# Fitting a nanobody to a helical face of a HicB family protein

A surface rich in leucine, valine, alanine and methionine offers few charges or hydrogen-bonding groups to hold a partner in register. A binder must rely largely on shape, displacing water without crowding the surface. That is the problem on this mostly helical site of a HicB family protein from Xanthomonadaceae. Every structure and outcome here is computed, with no experimental confirmation.

Target sequence: MNVRPIAKPPGLAIGSLSVGVAEQDGHFYAEVPPLGRLSGSSLEGLAAAVSDALQAFQERGRALEANELERALEVAHKHRRESLARLAQHATLETAREHRVAALRYAVLVLLFMPLLKQSAPAWRLGR

Starting nanobody: EVQLVESGGGLVQAGGSLRLSCVASGIDLTGVLLAWYRQPPGNERDWVATILLGITYYADSVKGRFTVSRDNAKNTLYLQMNSLEPEDTATYYCWDIIHGIWGQGTLVTVSS

In silico complex, binder last:
Amino acid sequence: MNVRPIAKPPGLAIGSLSVGVAEQDGHFYAEVPPLGRLSGSSLEGLAAAVSDALQAFQERGRALEANELERALEVAHKHRRESLARLAQHATLETAREHRVAALRYAVLVLLFMPLLKQSAPAWRLGR
Amino acid sequence: EVQLVESGGGLVQAGGSLRLSCVASGIDLTGVLLAWYRQPPGNERDWVATILLGITYYADSVKGRFTVSRDNAKNTLYLQMNSLEPEDTATYYCWDIIHGIWGQGTLVTVSS
């Protein structure tokens, strides 16, 4: 099967996990192979689409790799923090856009991480 | 530098209500995902509620009875607990998912 080389949200990749996000004209997009391309006309709509896709994926007996999710979440948080610092230092349209993308990617990763949140915290402790 | 301080716990009769607060310092709550957990006596901590991008998520056991909210101006996360049951007895913690930071906890005891 050929991967279509069409415009897609910029991504973060850790092992087999890849998460790209975009916001355009009030619409929100996430590209999360193997879950696919997801979208919503609101943040709530995108969150629902991500949650539904993850549930369907799990119902097929599959799961995203917990270690990859933890590493991806840590990296996405670092990018979010760094982009916020740059925005605070140099408030421009570009730094604002950069931070919004980093924050959205982070939020999508937390949604992917939600099934692990239902477990006891020590089992999926993120590094410091 | 980073601290989370829970408050609002106490003794309450079944059917009653309590409002817990988690005040954060050293972090900006708008960019950090905080969750409420609880640890019943003799058990591990269980997830209770999360707020993400203005969307709220709840464990099945508390859905419809508990409400999480955030006041960004006060850098505070809240948990409104209604229709409390003896099974809700636990120490309640707020938790910074990314930094792995817990507050000290606040004890909620629900008597029958």
């Amino acid at each position: 099967m050929n991967v279509r080389p069409i415009a897609k949200p910029p991504g973060l990749a850790i092992g087999s996990l890849s998460v790209g996000v975009a916001e355009q004209d009030g619409h929100f997009y996430a590209e999360v192979p193997p879950l696919g391309r997801l979208s919503g006309s609101s943040l709530e709509g995108l969150a629902a689409a991500v949650s539904d896709a993850l549930q369907a994926f799990q119902e097929r007996g599959r799961a995203l790799e917990a270690n990859e999710l933890e590493r991806a979440l840590e990296v996405a948080h670092k990018h979010r923090r760094e982009s916020l610092a740059r925005l605070a230092q140099h408030a421009t349209l570009e730094t604002a856009r950069e931070h919004r993308v980093a924050a959205l990617r982070y939020a999508v990763l937390v949604l992917l991480f939600m099934p692990l949140l239902k477990q006891s915290a020590p089992a999926w402790r993120l590094g410091r | 530098e980073v601290q989370l301080v829970e408050s609002g716990g106490g003794l309450v009769q079944a059917g009653g209500s309590l409002r817990l607060s988690c005040v954060a310092s050293g972090i900006d709550l708008t960019g950090v995902l905080l969750a409420w957990y609880r640890q019943p006596p003799g058990n591990e901590r269980d997830w209770v509620a999360t707020i993400l991008l203005g969307i709220t998520y709840y464990a099945d056991s508390v859905k419809g009875r508990f409400t999480v909210s955030r006041d960004n101006a006060k850098n505070t996360l809240y948990l409104q607990m209604n229709s409390l049951e003896p099974e809700d007895t636990a120490t309640y913690y707020c938790w910074d998912i990314i930094h792995g930071i817990w507050g000290q906890g606040t004890l909620v005891t629900v008597s029958s």

Numbering runs sequentially along each chain and follows no antibody scheme. Initially, the binder's CDR2 lies against target Glu44 and the helix from Ala107 to Met114, while CDR3 reaches target Leu73, His77, Tyr106, Leu117 and Trp124. Each design modifies the best so far, called the incumbent, and is compared with it.

Design 1. I'd call I55V, I97F and H99L together a predicted loser for binding the target. Beforehand, binder Ile55 in CDR2 meets target Glu44, while in CDR3 Ile97 rests on target Leu117 and Trp124 and His99 grazes target His77. The variant has no reliable docked arrangement, so no single change can be blamed. The starting nanobody remains the incumbent.

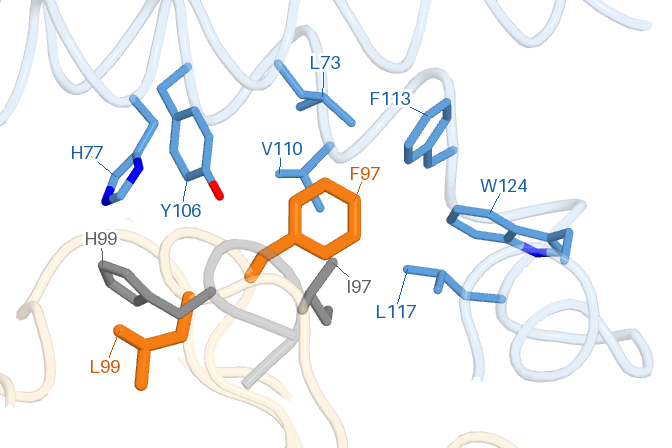
I97F and H99L near target His77, Leu117 and Trp124, with old side chains gray, new ones orange and target residues blue. The close-ups each come from a single predicted structure, whose polar contacts are dashed; the description keeps to bonds found in a majority of the models.

Design 2. Summary for L52F, Y57Q and I98L: a predicted improvement. In CDR2, Phe52 keeps leucine's contacts with target Ala107, Val110 and Leu111 and adds Met114, while Gln57 gives up target Leu111 but retains Met114. In CDR3, Leu98 keeps target Leu73 and Tyr106, trading His77 for Leu126. Binder Ile55 gains target Ala47, Ser51 and Leu111, though the framework's hydrogen bond to target Ser120 disappears. Broader nonpolar coverage may explain the gain, but the credit is shared. All three changes carry forward.

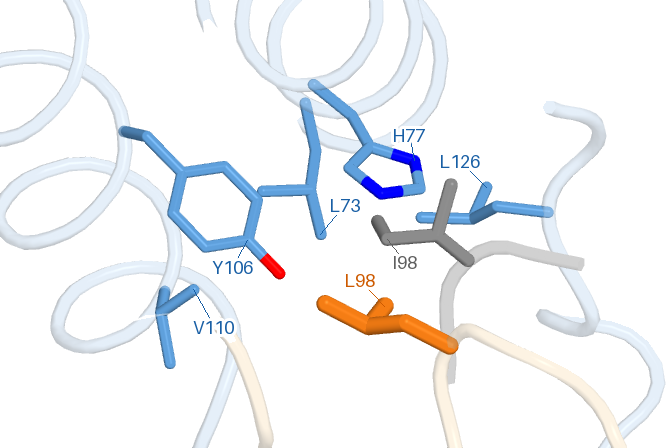
I98L beside target Leu73, His77, Tyr106 and Leu126.

Design 3. If F52Y goes ahead, the incumbent is expected to remain the better binder. With a hydroxyl added, the ring keeps target Ala107 and Val110 but leaves Leu111 and Met114 for Tyr106. Binder Ile55 also loses target Ser51. In this background, the ring's move away from two large hydrophobic side chains is a plausible cost. Phe52 stays.

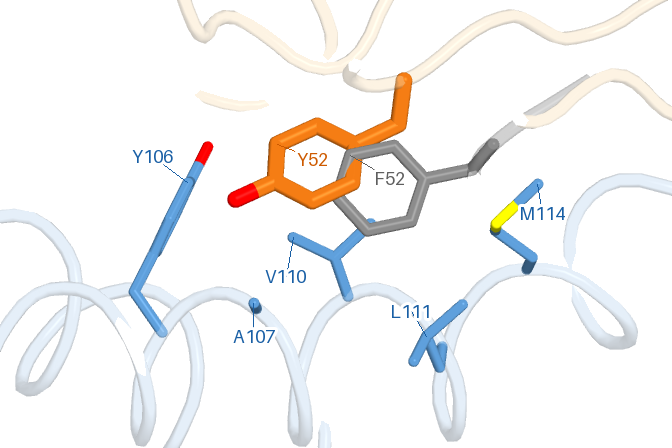
F52Y with target Tyr106, Ala107, Val110, Leu111 and Met114.

Design 4. Introduced into the incumbent, L98T produces essentially no net change in predicted binding. Binder Leu98 lies against target Leu73, Tyr106 and Leu126, whereas the smaller threonine makes a hydrogen bond to Tyr106 instead. That bond, with new contacts from binder Leu33 and Tyr37, may offset the lost packing. Leu98 is retained.

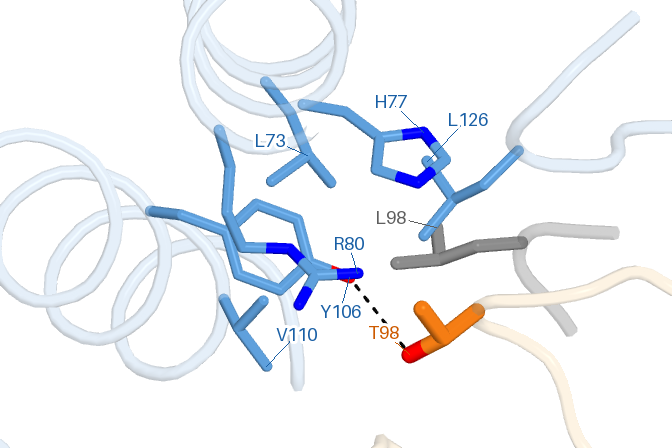
L98T near target Leu73, Tyr106 and Leu126.

Design 5. Under G31F, modelled binding is about the same. Gly31 in CDR1 only brushes target Arg80 and Tyr106. Phenylalanine reaches target Leu43, but binder Ile97 loses target Leu117, so one hydrophobic contact may simply be paying for another. Gly31 stays.

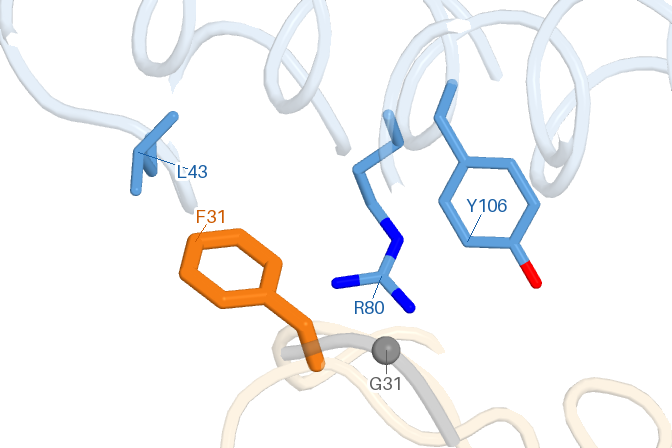
G31F with target Leu43, Arg80 and Tyr106.

Design 6. I'd call G31L, L53E and I55L a losing combination in the prediction. Leu31 is as marginal as the glycine. Binder Leu53 rests on target Ala47, but glutamate there scarcely reaches Leu43. Position 55 leaves target Ala47, Ser51, Leu111 and Met114 for Leu43 and Glu44, and binder Phe52 also loses Leu111 and Met114. CDR2 seems to slip from its hydrophobic seat, though no one change is isolated. None is kept.

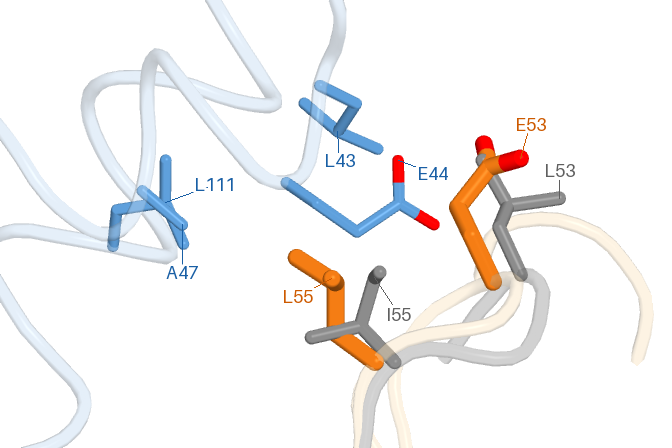
I55L and L53E near target Leu43, Glu44, Ala47 and Leu111, with the old binder laid onto the new pose.

Design 7. Summary for F52I: a large predicted setback. The binder's phenyl ring spans target Ala107, Val110, Leu111 and Met114, and with isoleucine the complex has no dependable geometry. A shorter side chain, branched next to the backbone, probably cannot cover that stretch of helix. The incumbent stands.

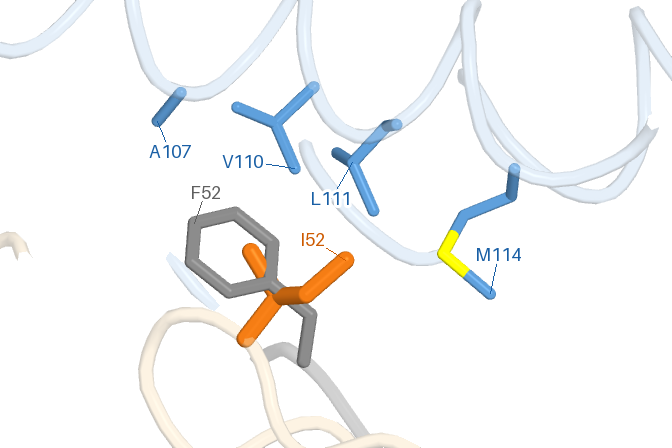
F52I beside target Ala107, Val110, Leu111 and Met114.

Design 8. If F52L, I97V and G100N go ahead, the incumbent should be the far better binder by prediction. These changes remove the CDR2 ring, shorten the CDR3 residue touching target Leu117, and replace a flexible glycine near target Arg125. No trustworthy pose results. Leu52 does dock in the starting nanobody, so it cannot simply be assigned the blame. All three are dropped.

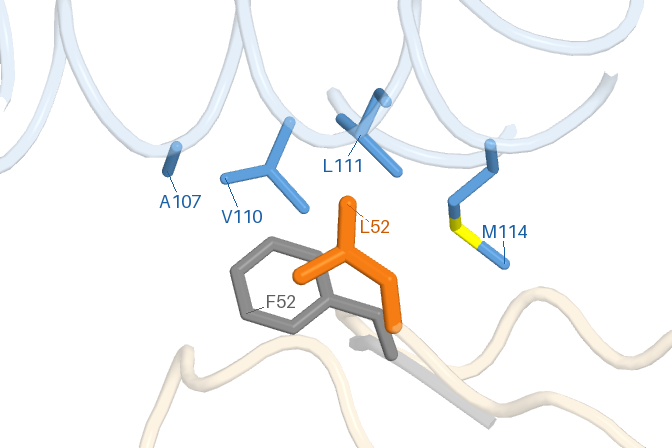
F52L near target Ala107, Val110, Leu111 and Met114, with the variant laid onto the earlier design's pose.

Design 9. Introduced into the incumbent, I97F produces a gain in computed binding. Binder Ile97 contacts just Leu117 on the target, while phenylalanine also reaches Leu73, Val110, Phe113 and Leu126. The ring appears to fill a hydrophobic hollow that isoleucine leaves partly empty. The same change belongs to the losing design 1, which shows how little a bundle reveals about each member. Phe97 carries forward.

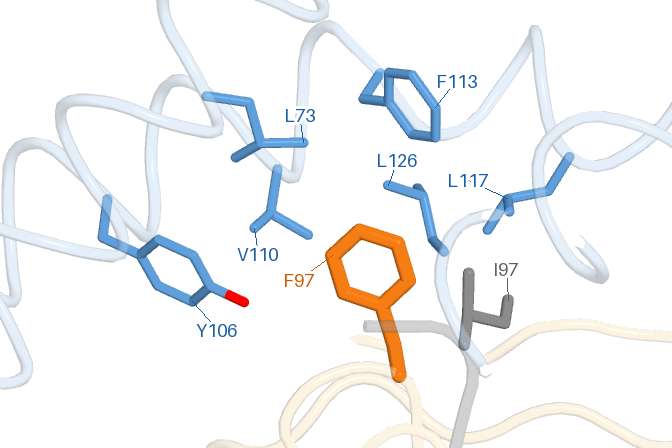
I97F among target Leu73, Val110, Phe113, Leu117 and Leu126.

Design 10. Under Q57Y, predicted binding is worse. Binder Gln57 now lies against target Met114 and Lys118. Restoring tyrosine preserves both contacts and adds a hydrogen bond to target Ser51, while binder Leu98 gains target His77. These contacts do not explain the loss, and an extra hydrogen bond evidently guarantees nothing. Gln57 stays.

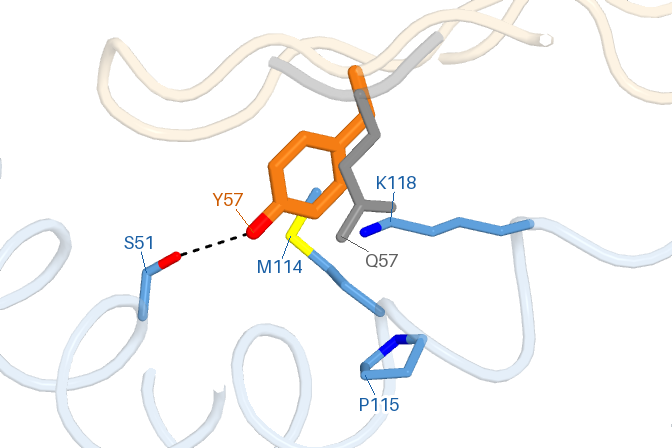
Q57Y with target Ser51, Met114 and Lys118.

Design 11. I'd call W95R a heavy loser for predicted binding. Trp95, at the base of CDR3, leans on target Leu117. Arginine only skims target Pro122, Trp124 and Leu126, and binder Phe97 loses target Leu73. A flexible, charged chain is probably a poor substitute for a broad ring in these nonpolar surroundings. Trp95 is retained.

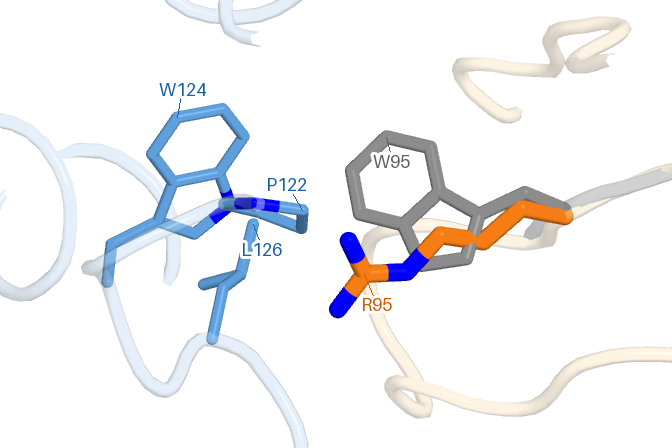
W95R near target Pro122, Trp124 and Leu126, with the old binder laid onto the new pose.

Design 12. Summary for F52Y on the present incumbent: a predicted improvement. This time tyrosine preserves the ring's contacts with target Ala107, Val110, Leu111 and Met114. In the framework, Tyr37 gains a hydrogen bond to the backbone of target Leu117, and both Tyr37 and Trp102 meet target Ala121. The only sequence difference from design 3 is Phe97, which may steady the binder enough for tyrosine to sit well. The hydroxyl has no evident partner of its own. Tyr52 carries forward.

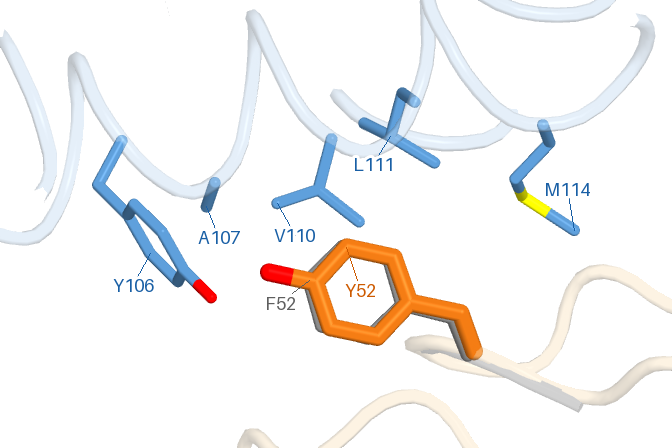
F52Y against target Ala107, Val110, Leu111 and Met114.

Design 13. If G54K goes ahead, the incumbent is predicted to be much the better binder. Gly54 in CDR2 sits at the edge of contact with target Glu44. Lysine lies against that glutamate, but no salt bridge appears. Meanwhile binder Leu53, Ile55 and Phe97 lose target Ala47, Ala48 and Val110, respectively. The loop may need glycine's small size or backbone freedom more than a complementary charge. Gly54 stays.

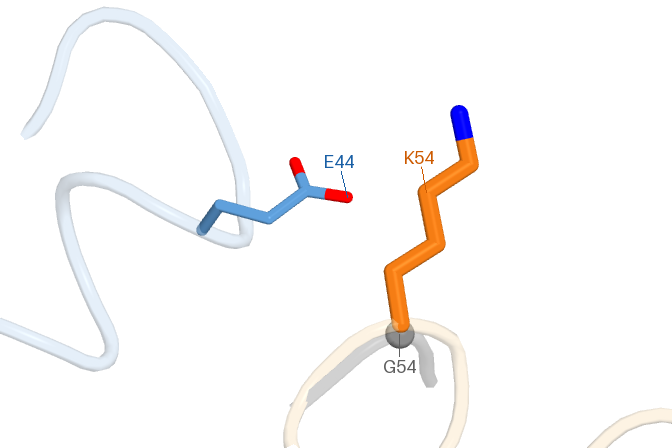
G54K beside target Glu44, with the old binder laid onto the new pose.

Design 14. Introduced into the incumbent, L53V, I55M and G100H produce a large loss in modelled binding. Binder Leu53 touches target Leu43, Ala47 and Leu111, but valine keeps no lasting contact. Met55 abandons target Ala47, Ala48, Ser51 and Met114 for Leu43 and Leu111. His100 goes beyond glycine's glancing contact with target Arg125, hydrogen bonding to Glu70 and the Arg128 backbone. Binder Tyr52, however, loses target Leu111 and Met114. The new polar contacts apparently cannot repay the displacement of CDR2, and the set is dropped.

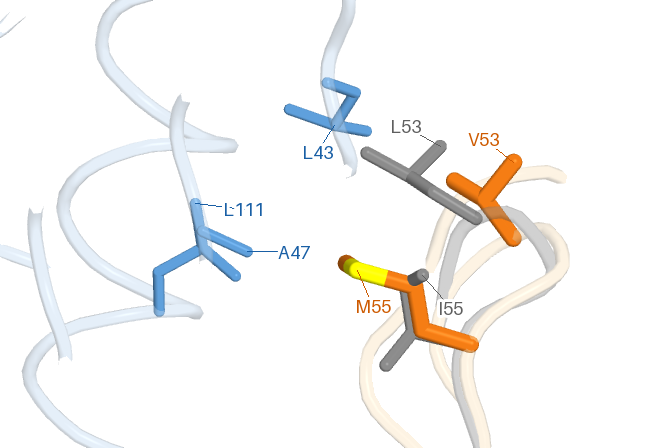
I55M and L53V near target Leu43, Ala47 and Leu111, with the old binder laid onto the new pose.

Design 15. Under L53F, computed binding is far worse. The binder's leucine nestles among target Leu43, Ala47 and Leu111, whereas phenylalanine makes only faint contact with Glu44, Ala47 and Ala107. The rigid ring seems unable to enter the space leucine occupies, so a larger hydrophobe covers less. Leu53 stays.

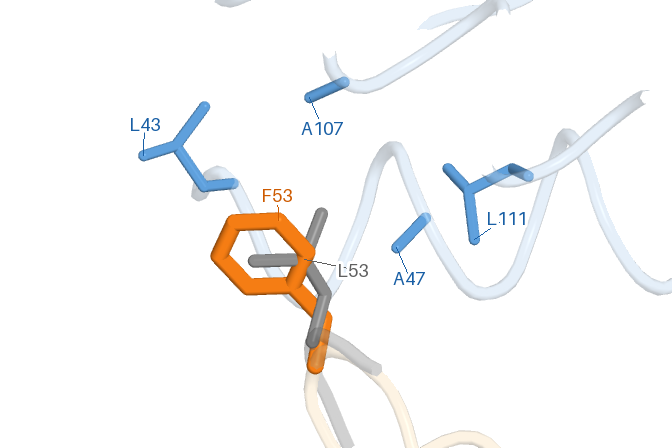
L53F with target Leu43, Ala47, Ala107 and Leu111.

Design 16. I'd call Y52N, W95F and F97V a severe loser on predicted binding. Together they shrink the binder's aromatic contacts: Tyr52 along the target's Ala107 to Met114 helix, Trp95 on target Leu117 and Pro122, and Phe97 in its hollow, which now includes target Trp124. The binder cannot be placed with confidence. Lost hydrophobic surface is a likely cause, though the shares are unknown. The incumbent holds.

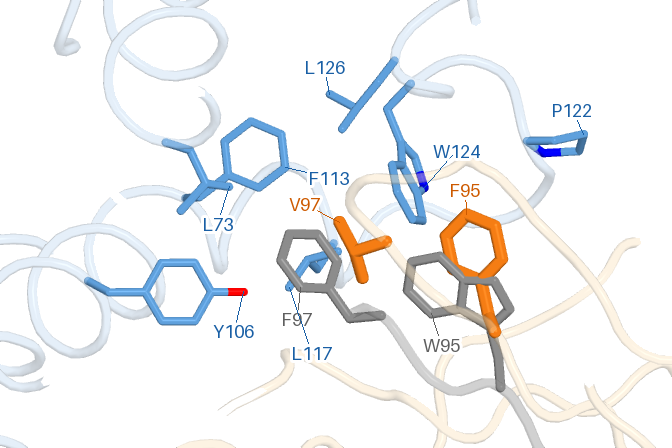
F97V and W95F near target Leu73, Phe113, Leu117, Pro122 and Trp124.

Design 17. Summary for I55V: a predicted improvement. Binder Val55 keeps isoleucine's contacts with target Ala47, Ser51 and Met114 and exchanges Ala48 for Leu111. Removing one carbon while preserving the branch next to the backbone may let it settle more snugly between the target's helices. Val55 carries forward.

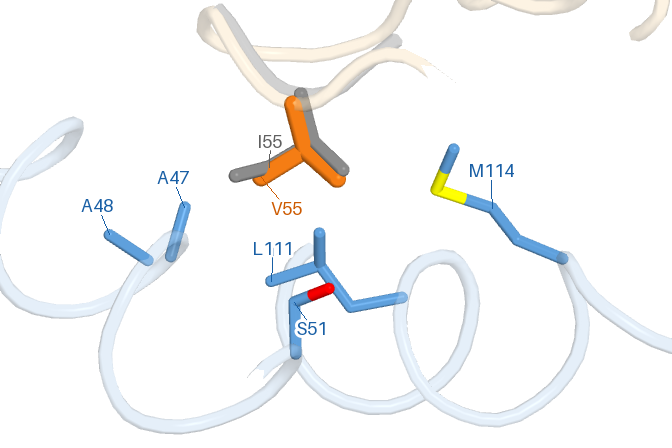
I55V among target Ala47, Ala48, Ser51, Leu111 and Met114.

Design 18. If Y52W, L53I and L98N go ahead, the incumbent is expected to be the better binder by a wide margin. They enlarge the ring on the target's Ala107 to Met114 helix, move the branch of the residue facing target Leu43 and Ala47, and put an amide beside target His77. No credible pose emerges to separate their effects, and none is kept.

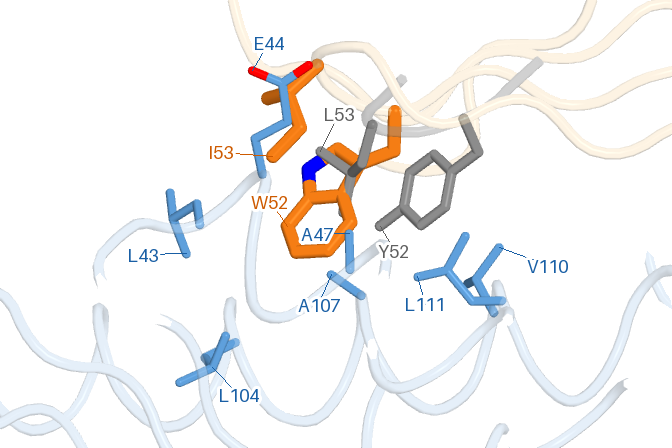
Y52W and L53I near target Leu43, Ala47, Ala107, Val110 and Leu111.

Design 17 is the best overall. It differs from the start by L52Y, I55V, Y57Q, I97F and I98L, has a confidently modelled interface, and is predicted to bind far better.

Final nanobody: EVQLVESGGGLVQAGGSLRLSCVASGIDLTGVLLAWYRQPPGNERDWVATIYLGVTQYADSVKGRFTVSRDNAKNTLYLQMNSLEPEDTATYYCWDFLHGIWGQGTLVTVSS

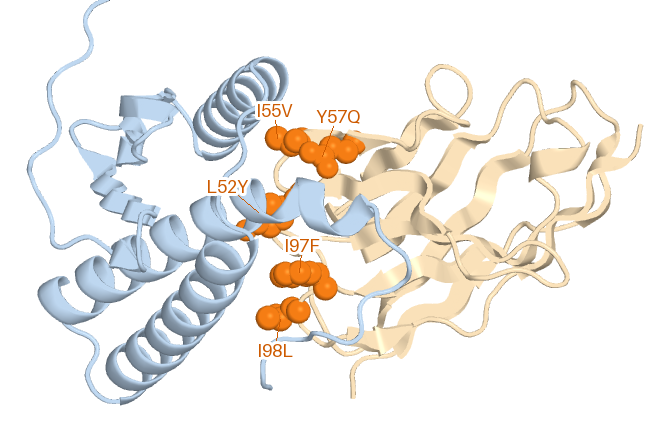
The final complex, with the target pale blue, the binder pale orange and side chains that differ from the start as orange spheres.

The predictions favor aromatic anchors on this target's hydrophobic face. Binder Phe97 fills the hollow lined by target Leu73, Val110, Phe113, Leu117, Trp124 and Leu126, with binder Trp95 alongside on Leu117 and Pro122. Position 52 favors a six-membered ring across target Ala107, Val110, Leu111 and Met114, with tyrosine preferred over phenylalanine only once Phe97 is present.

Around those anchors, the predictions favor exact fit in CDR2: leucine at 53, glycine at 54, compact valine at 55, and glutamine over tyrosine at 57. Binder Leu33, Tyr37, Trp47 and Trp102 extend the interface along the target's Val110 to Ala121 stretch. Position 31 tolerates phenylalanine and position 98 threonine, without benefit. The changes to avoid are isoleucine at 52, phenylalanine at 53, lysine at 54, arginine at 95, and combinations that draw CDR2 away from target Leu111 and Met114, even when they add hydrogen bonds elsewhere.